# Substitutions in an antibody Fv against a YCII-related domain

The target was the YCII-related domain-containing protein from Actinomycetes bacterium.

Target sequence: MVVTVVLGTYTAPEADVVAGLPAHLVFLEELLADGRLLTGGRNVPGDGSVLVLHGVEPNDALAVLAPDPYVTSGVVRYEVAGAFLPGMLAPGLAEVLGDAS

Starting Fv, with heavy (H:) and light (L:) chains each numbered sequentially: VH: DVQLQESGPSLVKPSQTLSLTCSVTGDNVALGLWSWIRKFPGNRLEYMGYVYDPGITFYNPSLKSRISITRDTSKNQYYLDLNSVTTEDTATYYCANSQLEYWGQGTLVTVSA VL: DIVLTQSPATLSVTPGNSVSLSCRASQSIGKYFHWYQQKSHESPRLLIKFGTTLESGIPSRFSGSGSGTDFTLSINSVETEDFGMYFCQQYLTMPMTFGGGTKLEIK

Modelled complex:
């Protein structure tokens, strides 16, 4: 249903980001497996990240992300950039979103 | 299914560089985190490091900057280079995916004059 | 580095009996923790992930419990195929570290 875009900003040195990455990825893989994460990655400058959530209302996004080991260890701070109801979909995304088009 | 396979020399002389290849099928080396682990005689496992998109790496400080992990996405392979080896680097070397869920079969590398 | 201490080092058991293997971490690792089996001449096989979750394809006689610093792998009614080495592993922070192993052998 809703798609919520979240921006992460690293709040710790690169060494801490590198050290915690495997645990952070396991957390993200759980969200990916249950359909709440569509995609994510480091932003182009490399000083943060972008996450694209599905079926997570913008007001719930930070609570959903609170268990992220990066959050609990103080490596990243998340903020909601925006949310939308998909009106246009690339081929294949309708099946992933469950919003047949 | 994801499969990983190590390849490379089984014997390396001291002071040379140990170079291994991990060939991956069923997944894309360009995405995610890819690891190297080794097992010494006596069953001690040591995590060596990872490479992650794009070009982020971790190397275990125990390897004293002798390690390099790189990848070639066109071949769906990633690589281990370990410089200046000694007999203490004799081990079975494994490649593995991000959660260490899938491991290669392992390759024994002996460092001997 | 986070040290994982496995006990006992060797566990002798008659098939059909149940056993428990212990792994203790030098500091809290939450549930960022896996159990592996490794038989002679094979690579490690993931049994339990995230402290307690049984990996797909692993027999239900295996179970994991614990969080924080104390973790237990339980095998209910050991079968002959279960003999071999068992390792614990943490991935909360780098470097990932492994326990020294527990050898499960026939009594």
């Amino acid at each position: 249903m809703v798609v919520t875009v979240v921006l992460g900003t690293y709040t710790a040195p690169e060494a801490d980001v590198v050290a915690g990455l495997p645990a952070h990825l396991v957390f993200l893989e759980e969200l990916l497996a249950d359909g709440r994460l569509l995609t994510g990655g480091r932003n182009v400058p490399g000083d943060g990240s972008v996450l694209v959530l599905h079926g997570v209302e913008p007001n719930d996004a930070l609570a959903v992300l609170a268990p992220d080991p990066y959050v609990t260890s103080g490596v990243v701070r998340y903020e909601v950039a925006g949310a939308f109801l998909p009106g246009m979909l690339a081929p294949g995304l309708a099946e992933v979103l469950g919003d047949a088009s | 299914d994801v499969q990983l396979q190590e390849s490379g020399p089984s014997l390396v002389k001291p002071s040379q560089t140990l170079s291994l290849t991990c060939s991956v099928t069923g997944d894309n080396v360009a995405l995610g985190l890819w690891s190297w682990i080794r097992k010494f005689p006596g069953n001690r496992l040591e995590y060596m490091g990872y490479v992650y998109d794009p070009g982020i790496t971790f190397y275990n400080p125990s390897l004293k900057s002798r390690i390099s992990i790189t990848r070639d996405t066109s071949k769906n392979q990633y690589y281990l280079d370990l410089n200046s080896v000694t007999t203490e680097d004799t081990a079975t070397y494994y490649c593995a995916n991000s959660q260490l869920e899938y491991w290669g079969q392992g390759t024994l590398v002996t460092v001997s004059a | 580095d986070i040290v994982l201490t496995q006990s006992p080092a060797t566990l002798s058991v008659t098939p059909g009996n149940s056993v428990s293997l212990s792994c203790r971490a030098s500091q809290s690792i939450g549930k960022y923790f896996h159990w592996y089996q490794q038989k002679s001449h094979e690579s490690p096989r993931l049994l339990i992930k995230f402290g307690t979750t049984l990996e797909s394809g692993i027999p239900s006689r295996f179970s994991g419990s614990g969080s924080g610093t104390d973790f237990t792998l339980s095998i209910n009614s050991v079968e002959t195929e279960d003999f071999g080495m068992y390792f614990c592993q943490q991935y909360l922070t780098m470097p990932m570290t492994f326990g020294g192993g527990t050898k499960l052998e026939i009594k």

Every structure described here, and every gain, loss or tie in binding, was estimated by computation rather than measured.

## The heavy-chain loops and the target surface around Pro22

The first variant changed H:Leu33 to Ile in CDR-H1. Taken on its own, this appeared neutral for predicted binding. Leucine lay against target Leu21, Pro22 and Leu25, and isoleucine did the same, suggesting that this hydrophobic patch accepted either branching pattern. The parent sequence, meaning the best design so far and the basis of each new variant, kept its leucine.

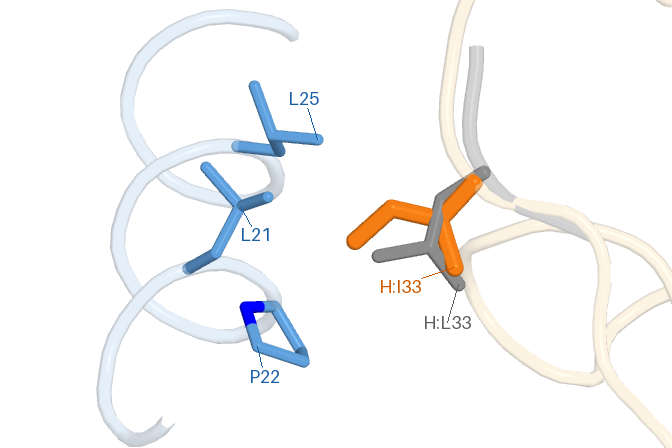
H:Leu33 to Ile, with the old side chain in gray, the new one in orange, and target Leu21, Pro22 and Leu25 in blue. Dashes in these pictures mark polar contacts in a single prediction; some don't hold up in repeat predictions, and the text doesn't count them.

Given H:Leu33 to Asn together with H:Tyr50 to Pro in CDR-H2, binding was expected to be greatly diminished. In the parent sequence, H:Tyr50 hydrogen-bonded to the backbone of target Val18 and rested on Leu21 and Pro22. The variant could not be placed reliably on the target and was discarded. Proline lacks tyrosine's reach and hydroxyl, and asparagine is a polar partner for a nonpolar patch, so either could have been responsible.

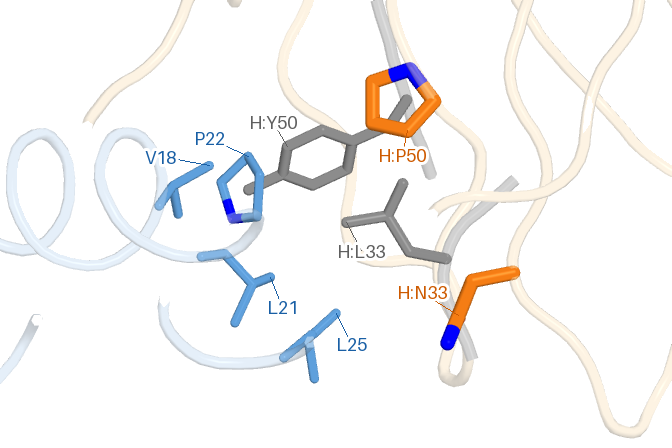
H:Leu33 to Asn and H:Tyr50 to Pro, beside target Val18, Leu21, Pro22 and Leu25.

Changing H:Tyr52 to Arg, H:Ile56 to Leu and H:Phe58 to Arg, all in CDR-H2, was predicted to reduce affinity sharply compared with the parent sequence. H:Tyr52 had covered target Leu21 and Leu25, H:Ile56 had leaned on target Arg42, and H:Phe58 had met target Val18. No dependable binding mode emerged, and the set was dropped. Replacing aromatic rings with positive charges plausibly suited neither the hydrophobic surface nor the target's nearby arginine.

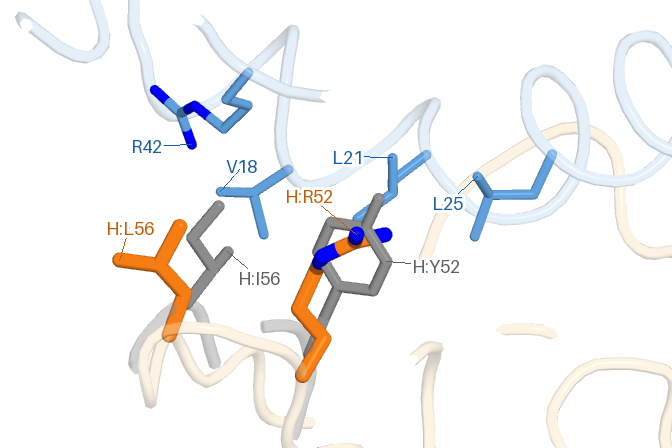
H:Tyr52 to Arg and H:Ile56 to Leu, overlaid on the parent pose with target Val18, Leu21, Leu25 and Arg42.

Predicted affinity after changing H:Leu33 to Gly was greatly reduced. Glycine left no side chain to cover target Leu21, Pro22 and Leu25, and the placement of the Fv became uncertain. Because this substitution came alone, it argued that the position needed hydrophobic bulk, although added loop flexibility may also have mattered. Leucine stayed.

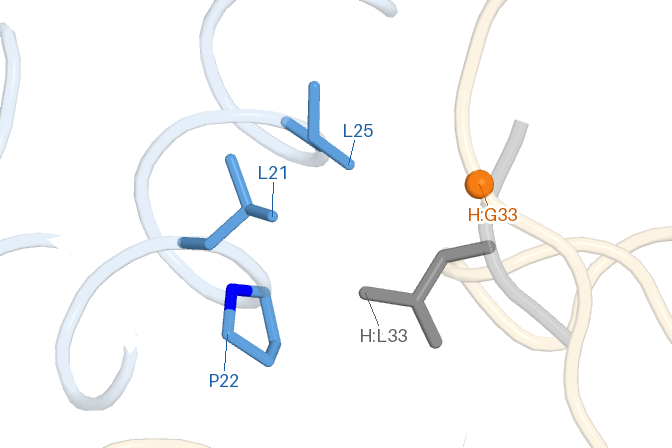
H:Leu33 to Gly, with target Leu21, Pro22 and Leu25.

The variant pairing H:Leu33 to Glu with L:Tyr91 to Ser in CDR-L3 was modelled as probably far looser than the parent sequence. It gave no trustworthy complex and was set aside. Glutamate brought a charge to the position facing target Leu21, Pro22 and Leu25, while serine removed the ring that had sat on target Ala23 and Val26. Both likely sacrificed nonpolar contact.

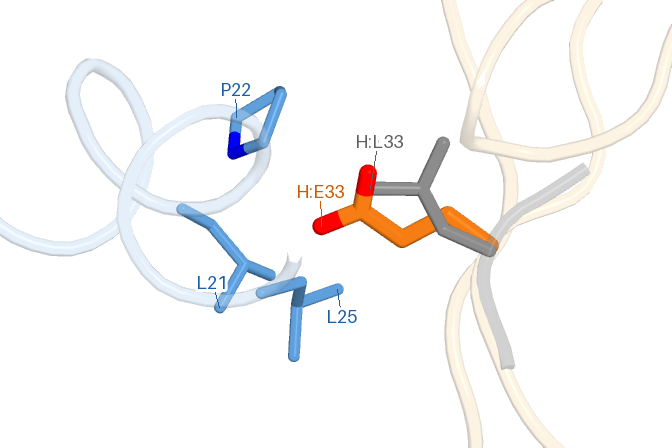
H:Leu33 to Glu, superimposed on the parent pose with target Leu21, Pro22 and Leu25.

Taken alone, H:Ser98 to Asn in CDR-H3 appeared to favor binding in the prediction. Serine had only grazed target Glu29, whereas asparagine settled against target Pro22 and hydrogen-bonded to its backbone. The longer side chain apparently put an amide within reach of a backbone carbonyl. Neighboring H:Gln99 lost its close packing with target Glu29 but kept its hydrogen bond there. This variant became the parent sequence.

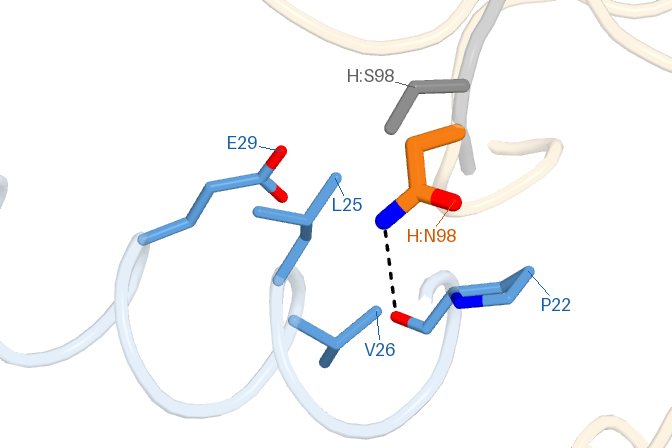
H:Ser98 to Asn, near target Pro22, Leu25, Val26 and Glu29.

With H:Phe58 changed to Leu, binding was expected to be diminished. Leucine kept the contact with target Val18 and added Ala19, and a salt bridge appeared between L:Lys49 and target Glu30. However, L:Tyr32 came away from target Ala23, and L:Met94 lost its backbone hydrogen bond with target Ala19. Those light-chain losses may have outweighed the gains, and phenylalanine was retained.

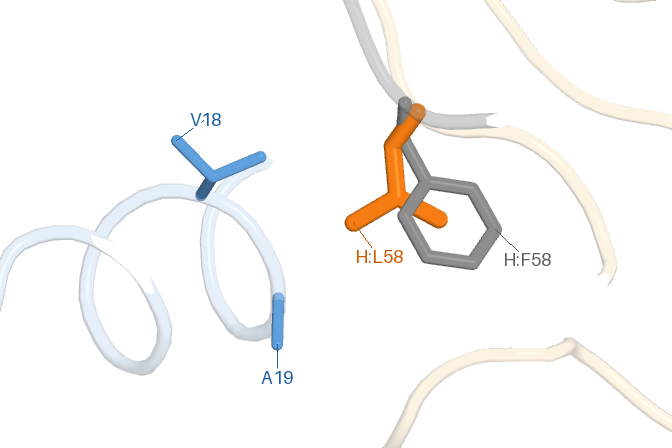
H:Phe58 to Leu, beside target Val18 and Ala19.

## CDR-H3 and the light chain along the target's helical face

Changing H:Gln99 to Pro in CDR-H3 and L:Met94 to Ala in CDR-L3 was predicted to enhance affinity over the parent sequence. Proline gave up the hydrogen bond to target Glu29 but stayed against Val26. Alanine no longer reached target Pro22, yet kept both its packing and its backbone hydrogen bond with Ala19.

Elsewhere, L:Lys31 gained a salt bridge with target Glu30, and L:Phe50 closed onto target Val26. The smaller side chains may have let the light chain seat better, though neither could be credited separately. Both were carried forward.

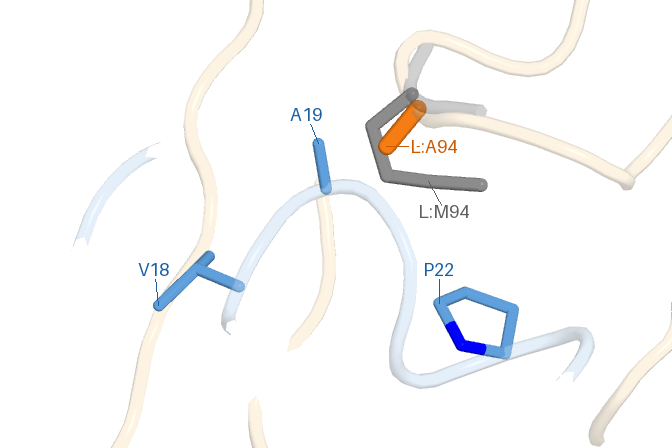
L:Met94 to Ala, with target Val18, Ala19 and Pro22.

After L:Lys31 to Arg and L:Tyr32 to Trp in CDR-L1, plus L:Tyr91 to Phe, computed affinity was improved. Arginine preserved the salt bridge with target Glu30, and phenylalanine still covered target Ala23 and Val26, so that packing did not require a hydroxyl. Tryptophan kept tyrosine's contacts with target Ala23 and Pro69 and extended to Val26 and Phe27. Its broader ring offered a plausible explanation, but it was never tested alone. All three substitutions entered the parent sequence.

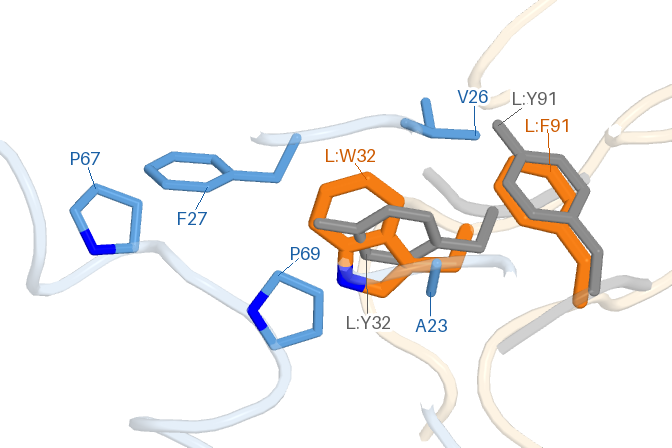
L:Tyr32 to Trp and L:Tyr91 to Phe, among target Ala23, Val26, Phe27, Pro67 and Pro69.

A variant combining H:Tyr50 to Ile with L:Leu92 to Phe and L:Thr93 to Met in CDR-L3 was computed to be probably much looser than the parent sequence. Isoleucine made no consistent contact, forfeiting tyrosine's hydrogen bond to target Val18 and its packing on Leu21 and Pro22, and the Fv shifted on the target. L:Phe92 engaged target Pro69 and Ser73, which leucine had only skimmed, while L:Met93 remained as marginal to target Ala19 as threonine had been. The missing tyrosine seemed the likeliest cause, and nothing was kept.

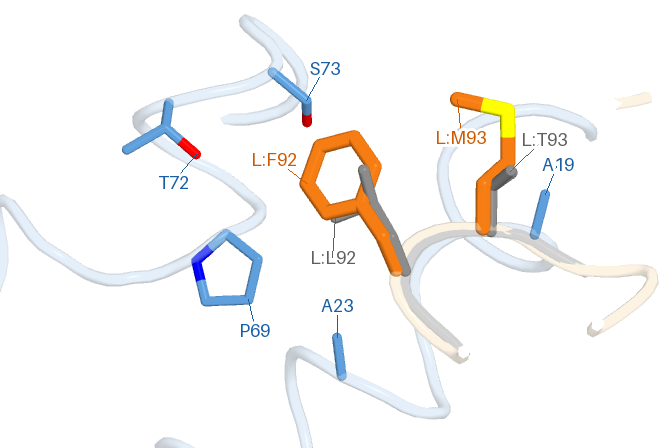
L:Leu92 to Phe and L:Thr93 to Met, near target Ala19, Ala23, Pro69, Thr72 and Ser73.

By itself, H:Asn98 to Arg appeared to disfavor modelled binding. Arginine abandoned the packing and hydrogen bond at target Pro22 to lie against Glu29 and form a salt bridge with it. H:Pro99 picked up target Pro22, but H:Leu33 lost target Leu21. A surface ion pair must compete with water and restrain flexible side chains, so it was probably a poor trade for the short backbone hydrogen bond. Asparagine remained.

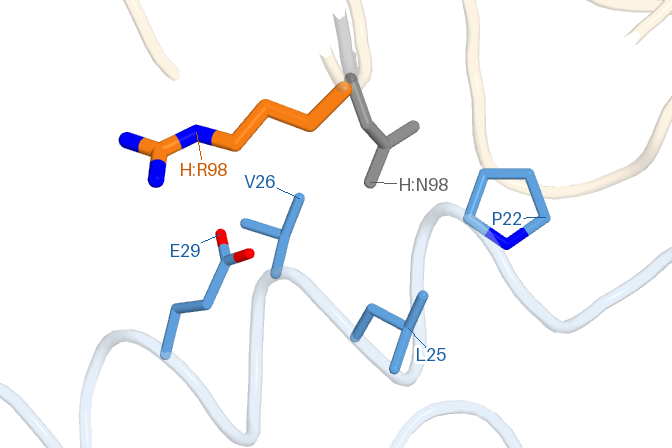
H:Asn98 to Arg, with target Pro22, Leu25, Val26 and Glu29.

## CDR-L3 and the heavy-chain loops around target Val18 to Val26

Given H:Tyr50 to Trp and L:Phe91 to Leu, the expectation was weaker binding. Tryptophan lay against target Val18, Leu21 and Pro22 but did not reproduce tyrosine's hydrogen bond. Leucine only brushed target Ala23, where phenylalanine had covered both Ala23 and Val26. H:Leu33 also lost target Leu21, and L:Trp32 lost target Phe27. Hydrophobic character alone seemed insufficient without a matching shape, and the pair was rejected.

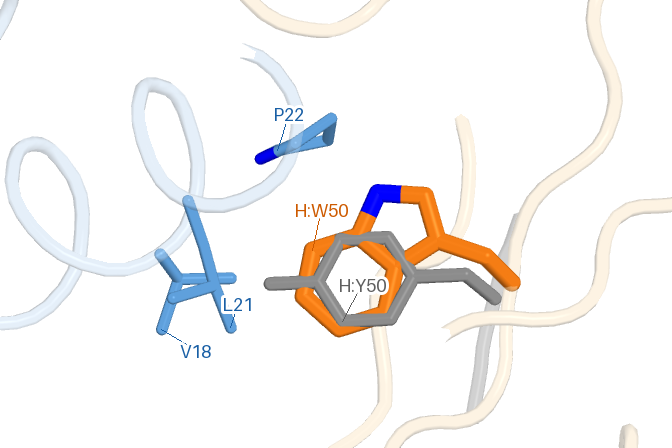
H:Tyr50 to Trp, beside target Val18, Leu21 and Pro22.

Compared with the parent sequence, L:Ala94 to Trp was predicted to reduce affinity severely. Tryptophan still touched target Ala19, but the hydrogen bond between their backbones disappeared. The bulky ring probably kept the loop from approaching as alanine had allowed. The substitution was not adopted.

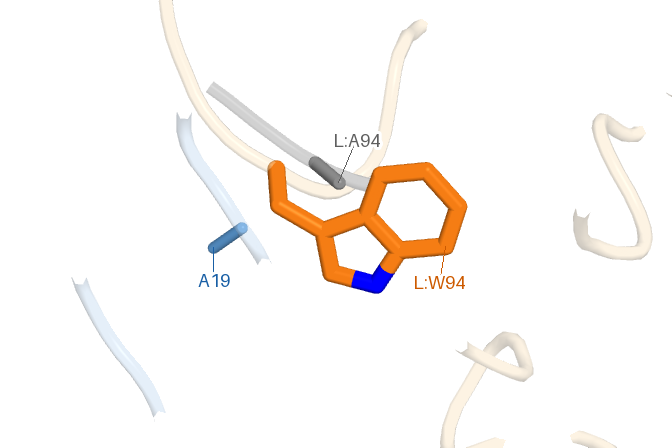
L:Ala94 to Trp, next to target Ala19.

Modelled affinity after H:Leu33 to Phe, H:Pro99 to Gly and L:Thr93 to Asp was far lower. Phenylalanine held target Pro22 and Leu25 but lost Leu21, glycine kept little of proline's contact with target Val26, and aspartate, like threonine, stayed at the fringe near target Ala19. H:Asn98 left target Pro22 and hydrogen-bonded to Glu29 instead, while L:Trp32 lost target Val26 and L:Phe50 gained contact with target Glu30. The changes seemed to unsettle the central packing across both chains, and the parent sequence stood.

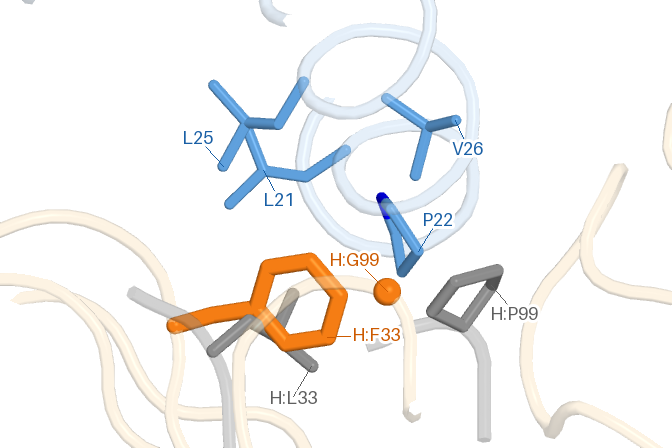
H:Leu33 to Phe and H:Pro99 to Gly, with target Leu21, Pro22, Leu25 and Val26.

The combination of H:Tyr50 to Glu, H:Thr57 to Ser and L:Met96 to Leu was predicted to be probably far looser than the parent sequence. Glutamate hardly reached target Val18, Leu21 and Pro22, losing tyrosine's packing and hydrogen bond. H:Ser57 stayed peripheral to target Val18, and L:Leu96 kept methionine's contact with target Pro22. A new backbone hydrogen bond between L:Phe91 and target Ala23 did not compensate. Exchanging a ring for a charge at a hydrophobic site was the most plausible cause, and the variant was dropped.

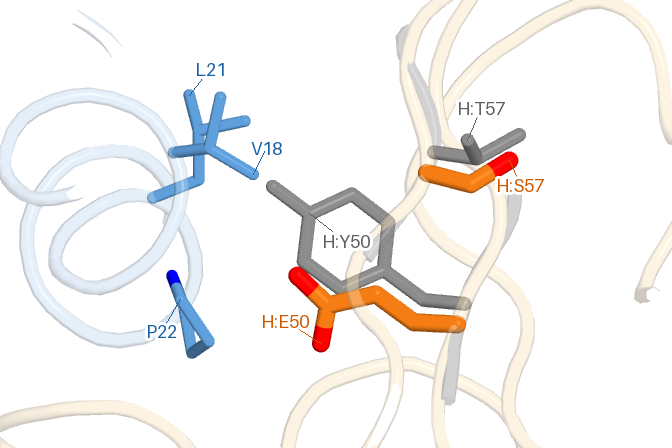
H:Tyr50 to Glu and H:Thr57 to Ser, near target Val18, Leu21 and Pro22.

## The edges at target Glu30, Arg42 and Ala19

Taken together, L:Arg31 to Tyr, L:Phe50 to Lys in CDR-L2 and L:Thr93 to Tyr appeared to disfavor predicted binding. L:Tyr31 found no stable partner, and L:Lys50 took over the salt bridge with target Glu30 at the expense of phenylalanine's packing on target Val26. L:Tyr93 made firmer contact with target Ala19 than threonine had. Relocating the charge thus preserved an ion pair but cost a hydrophobic contact, which may explain the decline. None was carried forward.

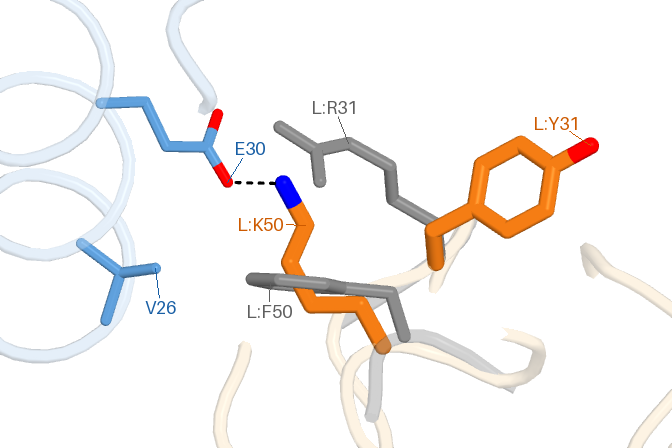
L:Phe50 to Lys and L:Arg31 to Tyr, with target Val26 and Glu30.

Given H:Leu33 to Met, H:Ile56 to Asp and L:Leu92 to Asn, binding was expected to fall steeply. Methionine retained leucine's contacts with target Leu21, Pro22 and Leu25. Aspartate formed a salt bridge with target Arg42, which isoleucine by then only grazed, and asparagine lost just the faint contacts with target Pro69 and Ser73. The contacts did not explain so large a drop, and the variant was discarded.

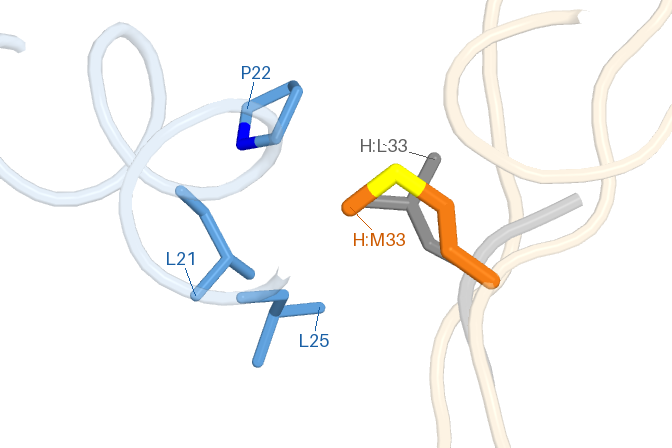
H:Leu33 to Met, beside target Leu21, Pro22 and Leu25.

L:Ala94 to Ile was predicted to reduce affinity relative to the parent sequence. Isoleucine kept the packing and backbone hydrogen bond with target Ala19 and added contact with Pro22, so no lost interaction accounted for the result. Crowding was one possibility, consistent with the larger penalty for tryptophan and with the earlier gain when methionine was replaced as part of a pair. Alanine was kept.

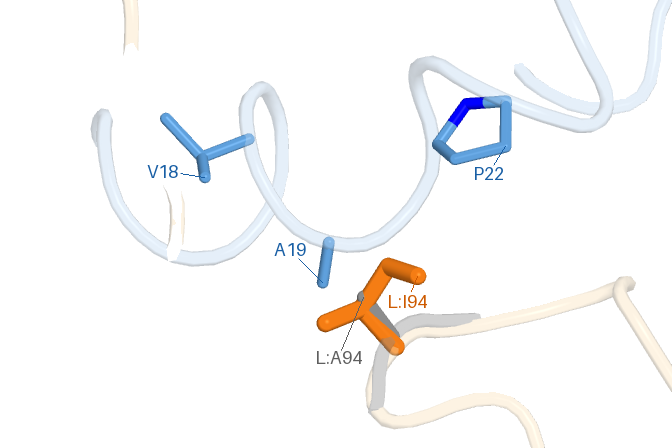
L:Ala94 to Ile, with target Val18, Ala19 and Pro22.

## The interface as a whole

The best design carried H:Ser98 to Asn, H:Gln99 to Pro, L:Lys31 to Arg, L:Tyr32 to Trp, L:Tyr91 to Phe and L:Met94 to Ala. It was predicted to bind far better than the starting Fv, with a confidently modelled interface.

Final sequence: VH: DVQLQESGPSLVKPSQTLSLTCSVTGDNVALGLWSWIRKFPGNRLEYMGYVYDPGITFYNPSLKSRISITRDTSKNQYYLDLNSVTTEDTATYYCANNPLEYWGQGTLVTVSA VL: DIVLTQSPATLSVTPGNSVSLSCRASQSIGRWFHWYQQKSHESPRLLIKFGTTLESGIPSRFSGSGSGTDFTLSINSVETEDFGMYFCQQFLTAPMTFGGGTKLEIK

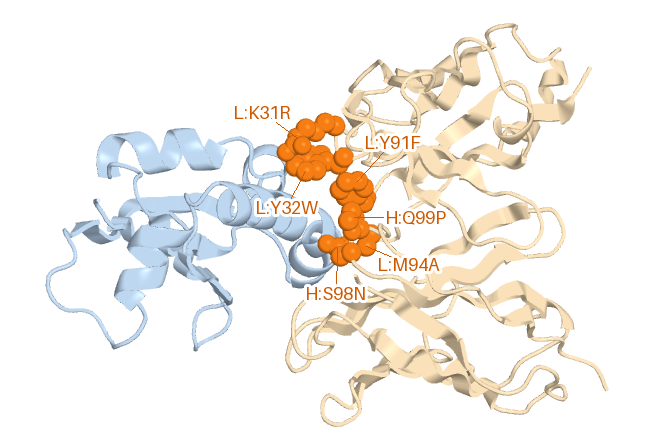
The whole final complex, with the target in pale blue, the binder in pale orange and the side chains that differ from the start as orange spheres.

The predictions favored close nonpolar coverage of the target's helical surface from Val18 to Phe27. On the heavy chain, that meant leucine or isoleucine at H:33, aromatic rings at H:52 and H:58, and tyrosine at H:50, which both packed and hydrogen-bonded. Every variant lacking that tyrosine fared worse, although each carried other substitutions too. H:Pro99, L:Trp32, L:Phe50 and L:Phe91 gathered around target Val26, and L:Met96 rested on target Pro22.

The favored hydrogen bonds went to the target's backbone: H:Tyr50 to Val18, H:Asn98 to Pro22, and the main chain of a small residue, L:Ala94, to Ala19. A positive side chain at L:31 complemented target Glu30.

The predictions argued against glycine at H:33, leucine at H:58 and bulk at L:94, and less directly against charged or small polar residues over the hydrophobic patch. They also discouraged trading backbone hydrogen bonds or central packing for a new salt bridge at the edge of the site.